Q: The target is a DUF3768 domain-containing protein from Pseudomonadota.

Target sequence: MGFDDEVDAARRRLEAALAVKDEPFDDLAALQALLPRIQAKIQSRRLTFQLGGDDDETSIEIVHVERDEALGFIFADDGEYVFESNHEEFFDDFVDEDADSFTLRLYETLRSDLPKYEVETKG

Starting nanobody, numbered sequentially like the target: QVQLQESGGGLVQPGGSLRLSCTASESISRFRIMGWYRQISGKERELVARIKKNLGRTDYSDSVKGRFTITRDNTKNTVYLQMNSLKRGDTAVYYCNAQWFEDKEKVDIWGQGTQVTVSS

A model of the two together, with the target as the first chain:
Amino acid sequence: MGFDDEVDAARRRLEAALAVKDEPFDDLAALQALLPRIQAKIQSRRLTFQLGGDDDETSIEIVHVERDEALGFIFADDGEYVFESNHEEFFDDFVDEDADSFTLRLYETLRSDLPKYEVETKG
Amino acid sequence: QVQLQESGGGLVQPGGSLRLSCTASESISRFRIMGWYRQISGKERELVARIKKNLGRTDYSDSVKGRFTITRDNTKNTVYLQMNSLKRGDTAVYYCNAQWFEDKEKVDIWGQGTQVTVSS
């Protein structure tokens, strides 16, 4: 394979990769933008939402204040927002590609299920 | 159709160890949750351990905490269950489960199971 053929092949692979990502999706930027939406929608003394994570993986941690315990984490992964629960007996995992509907789903989940968590577990 | 194949089961003495493997026919990067369940004869299938895609977070049943460890190897499309300090009560068929979302709905698949027998 000649030089020009290799360049053409590499270009086709890059174009294919870029076509799959029609919209840039920066996981960190997505979570940075999501955090204030969640904080505005879910104003609570029971819960805090903290941006953090290890080295290359960012998350929003949902912490129950009184229990000093993470209820779960929010990630941006593969073009979706992901809630990963630490307590699936109370809070189901879910995904949504839209920030507003994700935030609403999170609001409804916590509003509905947090009382059960607080009653059935002891701090 | 994605398929899960368990292996590593067998006969072991109390106090012994086994490692179960669950290999997927496709990349496991698509799965949000993988886990092991077991069915003790005459009982319903119960959770043993599960691991989530992000941060490798794990959850264990109380009966196996401290003795069993679940790990995930994306390069081998495999999830492992290291079972140490085995007890007779751990005798069961162990099933692998993988879960993901389609159209915001959780869906899953199961392996066919591998027998673990703890007996002297």
């Amino acid at each position: 394979m000649g030089f020009d053929d290799e360049v053409d092949a590499a270009r086709r692979r890059l174009e294919a990769a870029l076509a799959v990502k029609d919209e840039p999706f920066d996981d960190l930027a997505a979570l940075q933008a999501l955090l204030p939406r969640i904080q505005a929608k879910i104003q609570s003394r029971r819960l805090t939402f903290q941006l953090g994570g290890d080295d290359d993986e960012t998350s929003i941690e949902i912490v129950h204040v009184e229990r000093d315990e993470a209820l779960g984490f929010i990630f941006a992964d593969d073009g979706e927002y992901v809630f990963e629960s630490n307590h699936e007996e109370f809070f189901d995992d879910f995904v949504d590609e839209d920030a507003d509907s994700f935030t609403l789903r999170l609001y409804e989940t916590l509003r509905s299920d947090l009382p059960k968590y607080e009653v059935e577990t002891k701090g | 159709q994605v398929q899960l194949q368990e292996s590593g089961g067998g006969l072991v003495q109390p106090g012994g160890s086994l490692r179960l493997s669950c290999t997927a026919s496709e990349s496991i990067s698509r799965f949000r949750i993988m886990g092991w369940y077991r069915q003790i004869s005459g009982k319903e299938r119960e959770l043993v351990a599960r691991i989530k895609k992000n941060l490798g977070r794990t959850d264990y049943s109380d009966s196996v905490k401290g003795r069993f460890t679940i790990t995930r190897d994306n390069t081998k499309n495999t999830v492992y269950l290291q079972m140490n300090s085995l007890k007779r009560g751990d005798t069961a068929v162990y099933y692998c489960n993988a879960q993901w979302f389609e159209d915001k709905e959780k869906v899953d698949i199961w392996g066919q199971g591998t027998q673990v027998t703890v007996s002297s």

All structures and binding outcomes here are computed, not measured.

What happens when the binder takes N54E and F101L?

A: Predicted binding is much weaker. In the parent sequence, N54 in CDR2 hydrogen-bonds to target E57 and E84, while F101 in CDR3 rests against target D93, F94 and V95. The mutant cannot be placed reliably. Glutamate may be repelled by those acids, but the swaps cannot be judged separately.

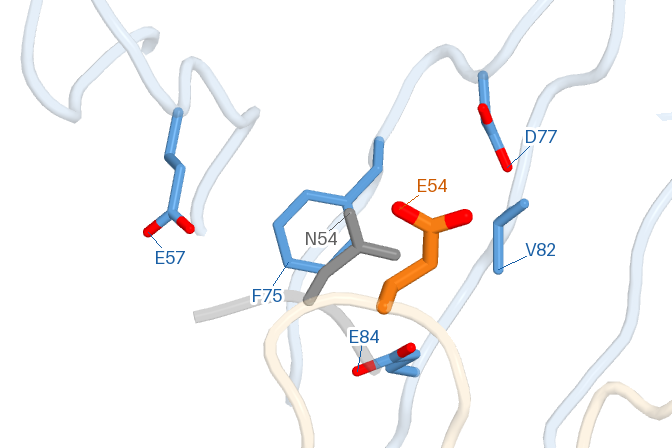
N54E near target E57, F75 and E84, with the old side chain gray, the new one orange and target residues blue. Dashes in these pictures mark polar contacts in a single prediction; the text follows the consensus of the predictions, so the two can differ.

Q: And K53G alone?

A: The predicted effect is strongly negative, leaving the binding position uncertain. Binder K53 forms salt bridges with target D77 and D78. Glycine removes that charge and makes CDR2 more flexible, and either change could matter.

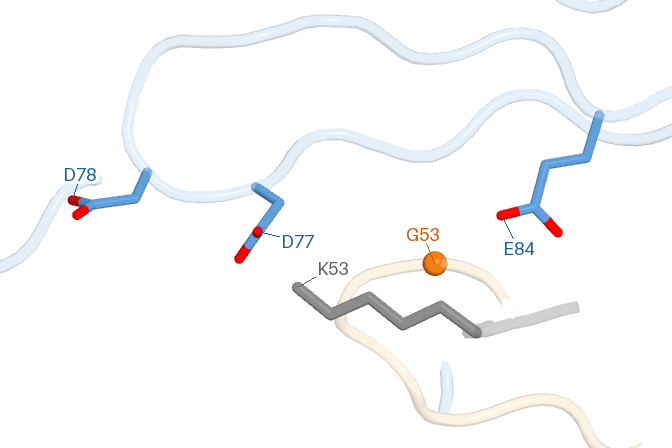
K53G near target D77, D78 and E84.

Q: What about R32V, K52S and K53Y?

A: The combination is computed to be highly unfavorable. Binder R32 in CDR1 pairs with target D77 and E84, K52 with target E88 and D93, and K53 with target D77 and D78. No dependable complex emerges, plausibly because neutral replacements cannot form these salt bridges.

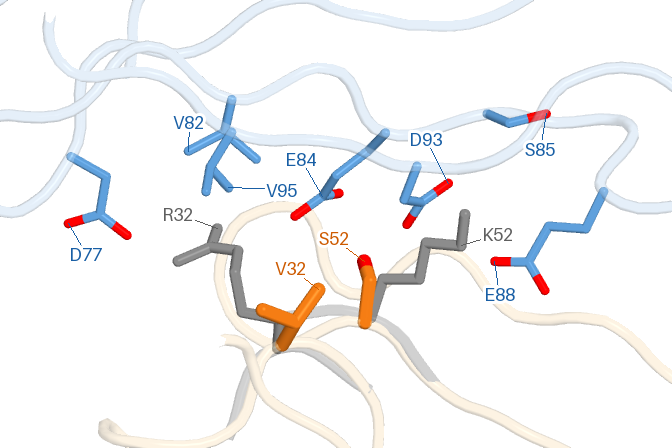
K52S and R32V, laid onto the earlier pose, near target D77, E84, E88 and D93.

Q: How do L55W and F101L fare?

A: Predicted binding is far weaker, with no settled arrangement. Binder L55 lies against target E57 and F75, where tryptophan may be too bulky. However, F101L also removes the ring beside target F94 and V95, so the cause is unclear.

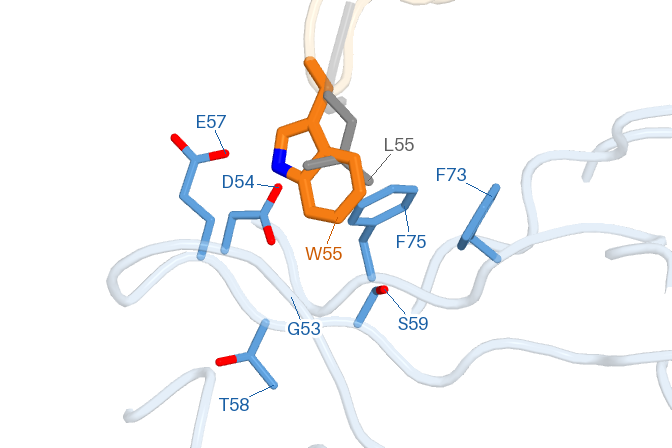
L55W near target E57, F73 and F75.

Q: What do R50W, K53E and F101V do?

A: They have a large negative predicted effect, and the mutant's placement is unreliable. Binder R50 can no longer form its salt bridge to target E88, position 53 becomes acidic beside target D77 and D78, and the hydrophobic side chain at 101 shrinks. Any of these could contribute.

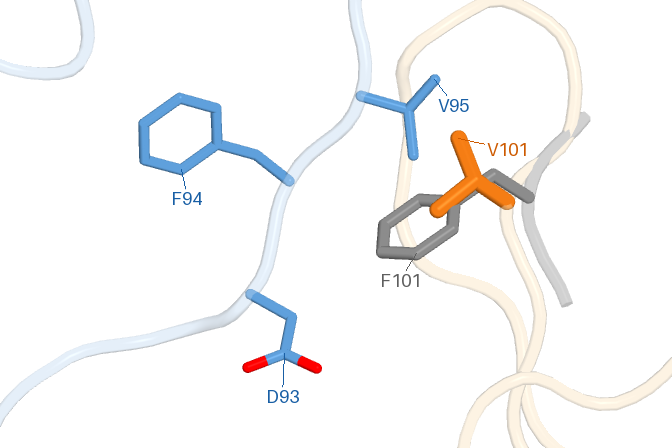
F101V near target D93, F94 and V95.

Q: And N54M?

A: This swap is computed to be favorable and joins the parent sequence. Methionine gives up the hydrogen bond to target E57, keeps the backbone bond to target E84, and lies along target F75, D77 and E84. A flexible, nonpolar chain probably suits the face of F75. Meanwhile, binder R32 and R57 lose their salt bridges to target E84, and R32 gains one to target E80.

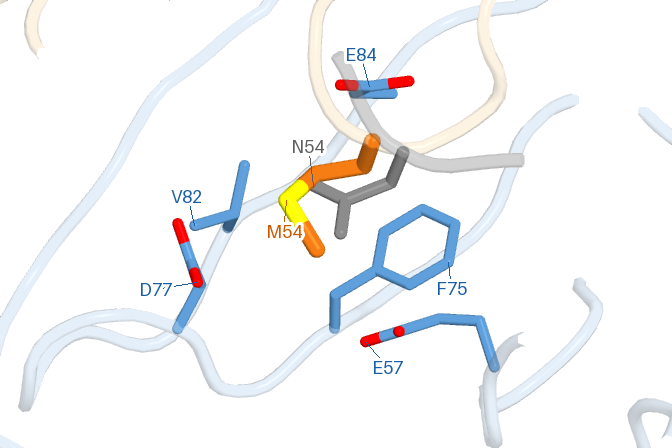
N54M near target F75, D77 and E84.

Q: What follows from K52N with R57Q?

A: Predicted binding becomes much weaker, and no trustworthy complex forms. Binder K52 bridges target E88 and D93 and hydrogen-bonds to the backbone of target S85, while binder R57 bonds to target N86. Amides can still form hydrogen bonds, but lack the charge this acidic patch seems to favor.

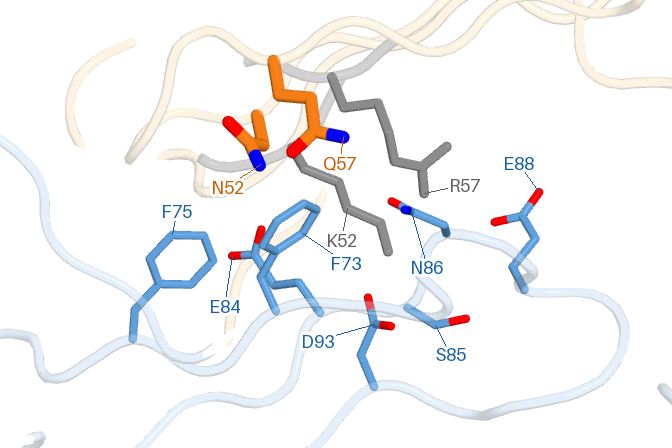
K52N and R57Q near target S85, N86, E88 and D93.

Q: What about I33P, K52R and R57L?

A: The predicted effect is sharply negative. Binder R52 retains lysine's salt bridges but loses its close fit against target E84 and E88. L57 trades the bond to target N86 for contact with target F73, and P33 loses a faint contact with target D93. Binder M54's backbone bond to target E84 also goes, although L55 gains one to target E57. Keeping the charge at 52 appears insufficient amid these changes.

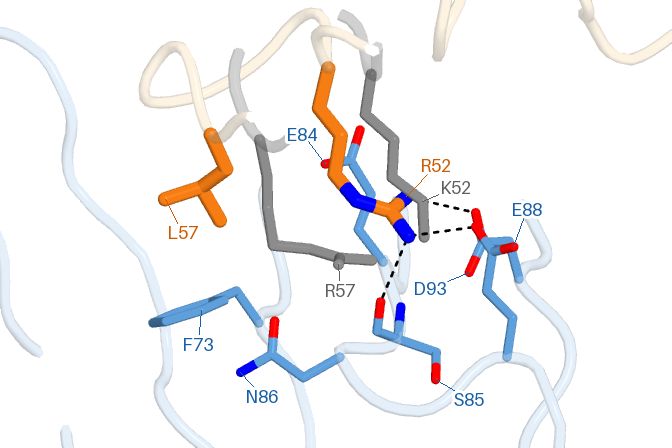
K52R and R57L near target F73, N86, E88 and D93.

Q: And R32Y with I33Y?

A: The pair is computed to be unfavorable. Binder Y32 replaces salt bridges to target D77 and E80 with hydrogen bonds, and Y33 bonds to target D93. Binder R57 regains its bridge to target E84, but K53 loses its bridge to target D78, and R50 and K52 fit less closely against target E88. The new bonds apparently fail to offset the losses.

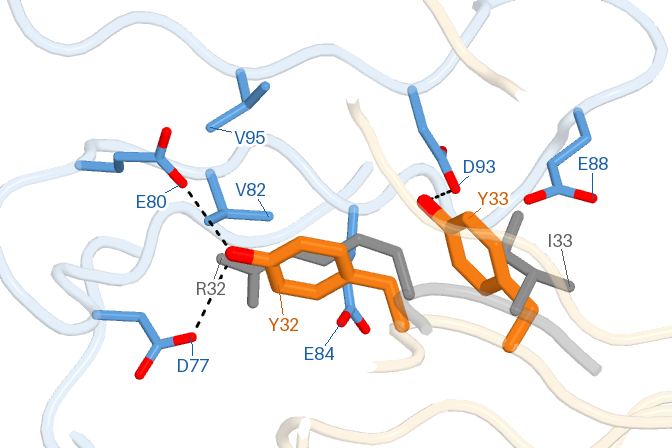
R32Y and I33Y near target D77, E80 and D93.

Q: How does the mutant with L55I and R57K compare?

A: Its predicted binding is stronger, so it becomes the parent sequence. Binder I55 stays against target F73 and F75 and adds a backbone hydrogen bond to target E84. Binder K57 lies against target N86 instead of hydrogen-bonding to it, and forms a salt bridge with target E88, from which binder R50 eases away. Either swap could supply the gain.

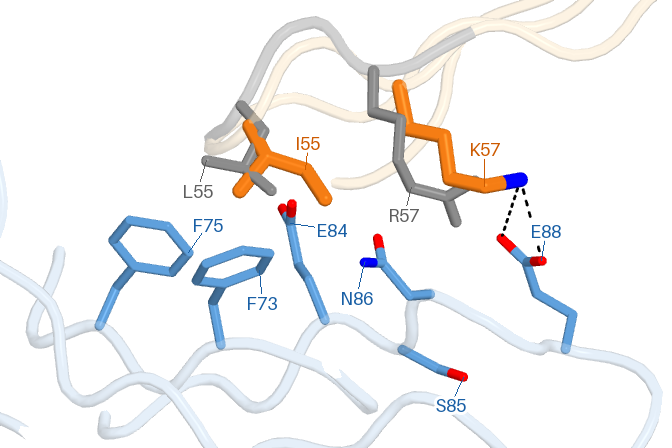
L55I and R57K near target F73, F75, E84, N86 and E88.

Q: What about S29R, R30K and I55T?

A: The predicted effect is positive, and all three carry forward. In CDR1, R29 turns a glancing contact with target D78 into a salt bridge, while K30 only grazes that residue. Binder T55 preserves isoleucine's contacts and adds a hydrogen bond to target E84. Threonine offers both a methyl group and a hydroxyl, which may suit this aromatic and acidic spot, though the credit cannot be divided.

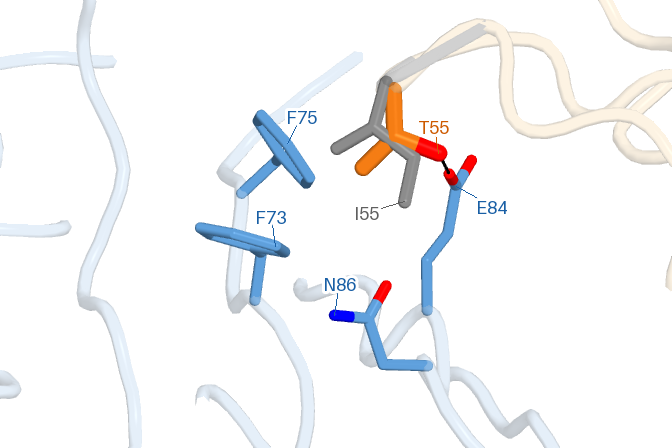
I55T near target F73, F75 and E84.

Q: And F31L with K57R?

A: Predicted binding is essentially unchanged, and the parent sequence stays. Neither residue at binder position 31 contacts the target consistently. Binder R57 keeps the bridge to target E88 and bonds to the backbone of target N86, while binder R32 loses its bond to the backbone of target D77. Either positive residue seems acceptable at 57.

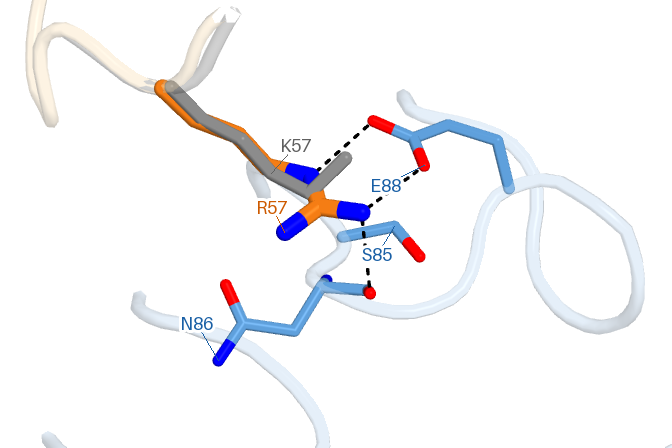
K57R near target S85, N86 and E88.

Q: What do M54R and D59K do?

A: They are computed to be very unfavorable, with no reliable placement. Binder D59 sits near the like-charged target E88, so lysine looks sensible there. Arginine, however, may fit poorly where binder M54 lies against target F75, D77 and E84. Whichever is responsible, extra positive charge does not automatically help.

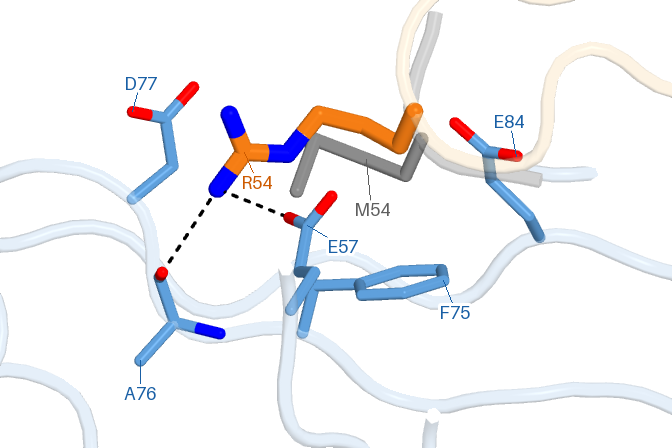
M54R near target F75, D77 and E84.

Q: And F101Y alone?

A: Predicted binding is weaker. Binder F101 contacts target F94 and V95, whereas tyrosine is modelled against target F73 and F75, and binder K57 leaves target N86. This suggests that the added hydroxyl suits the original site poorly and the binder shifts.

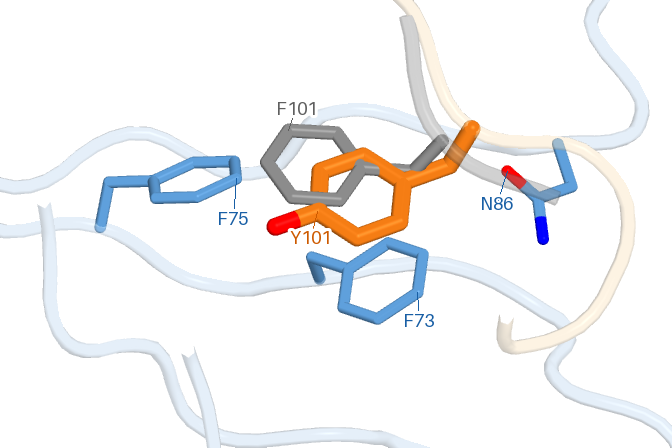
F101Y, with the old binder laid onto the new pose, near target F73, F75 and N86.

Q: What about R50H and K52S?

A: The predicted effect is heavily negative. Binder position 50 only brushes target E88 before and after. S52 hydrogen-bonds to target E84 but loses lysine's links to target S85, E88 and D93, and binder R32 and T55 also shed contacts. Losing lysine is the likelier cause, though it is not isolated.

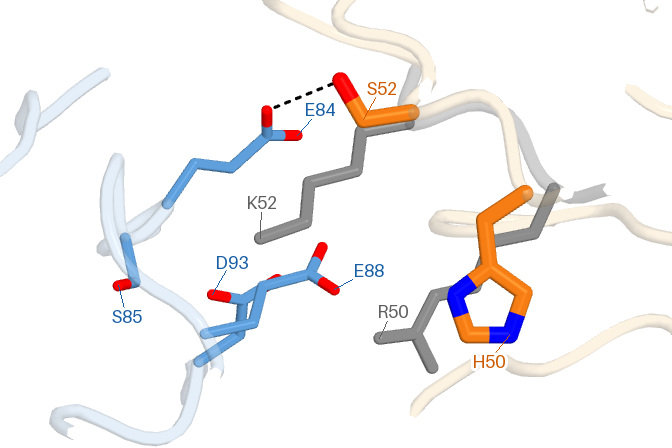
K52S and R50H near target E84, S85, E88 and D93.

Q: Which design comes out best?

A: The one carrying S29R, R30K, N54M, L55T and R57K. Its interface is modelled with confidence, and its predicted binding is far stronger than the starting nanobody's.

Final sequence: QVQLQESGGGLVQPGGSLRLSCTASESIRKFRIMGWYRQISGKERELVARIKKMTGKTDYSDSVKGRFTITRDNTKNTVYLQMNSLKRGDTAVYYCNAQWFEDKEKVDIWGQGTQVTVSS

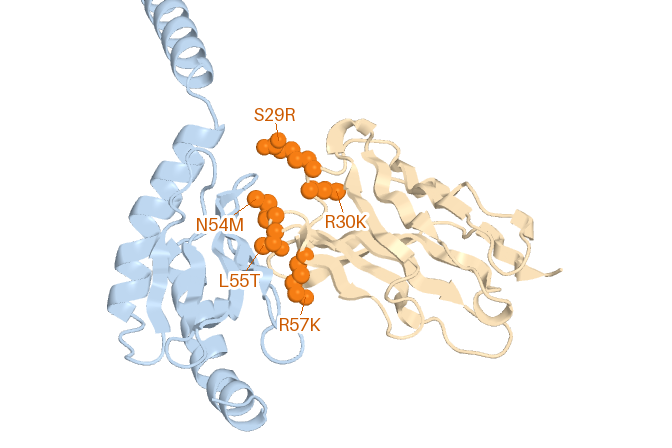
The final complex, target pale blue and binder pale orange, with side chains that differ from the start as orange spheres.

Q: What does this target want from a binder?

A: The predictions favor well-placed positive charges. Binder R29, R32 and K53 meet the target's D77, D78 and E80 patch, K52 bridges target E88 and D93, lysine or arginine at 57 reaches target E88, and K104 pairs with target D96.

They also favor uncharged side chains on the target's exposed strands: methionine at binder position 54 against target F75, threonine at 55 between target F73, F75 and E84, and phenylalanine at 101 against target F94 and V95.

They argue against glycine at binder position 53 and tyrosine at 101. With less certainty, because the swaps come in groups, they also discourage losing the charge at 32, replacing K52, putting either charge at 54, enlarging 55 or shrinking 101.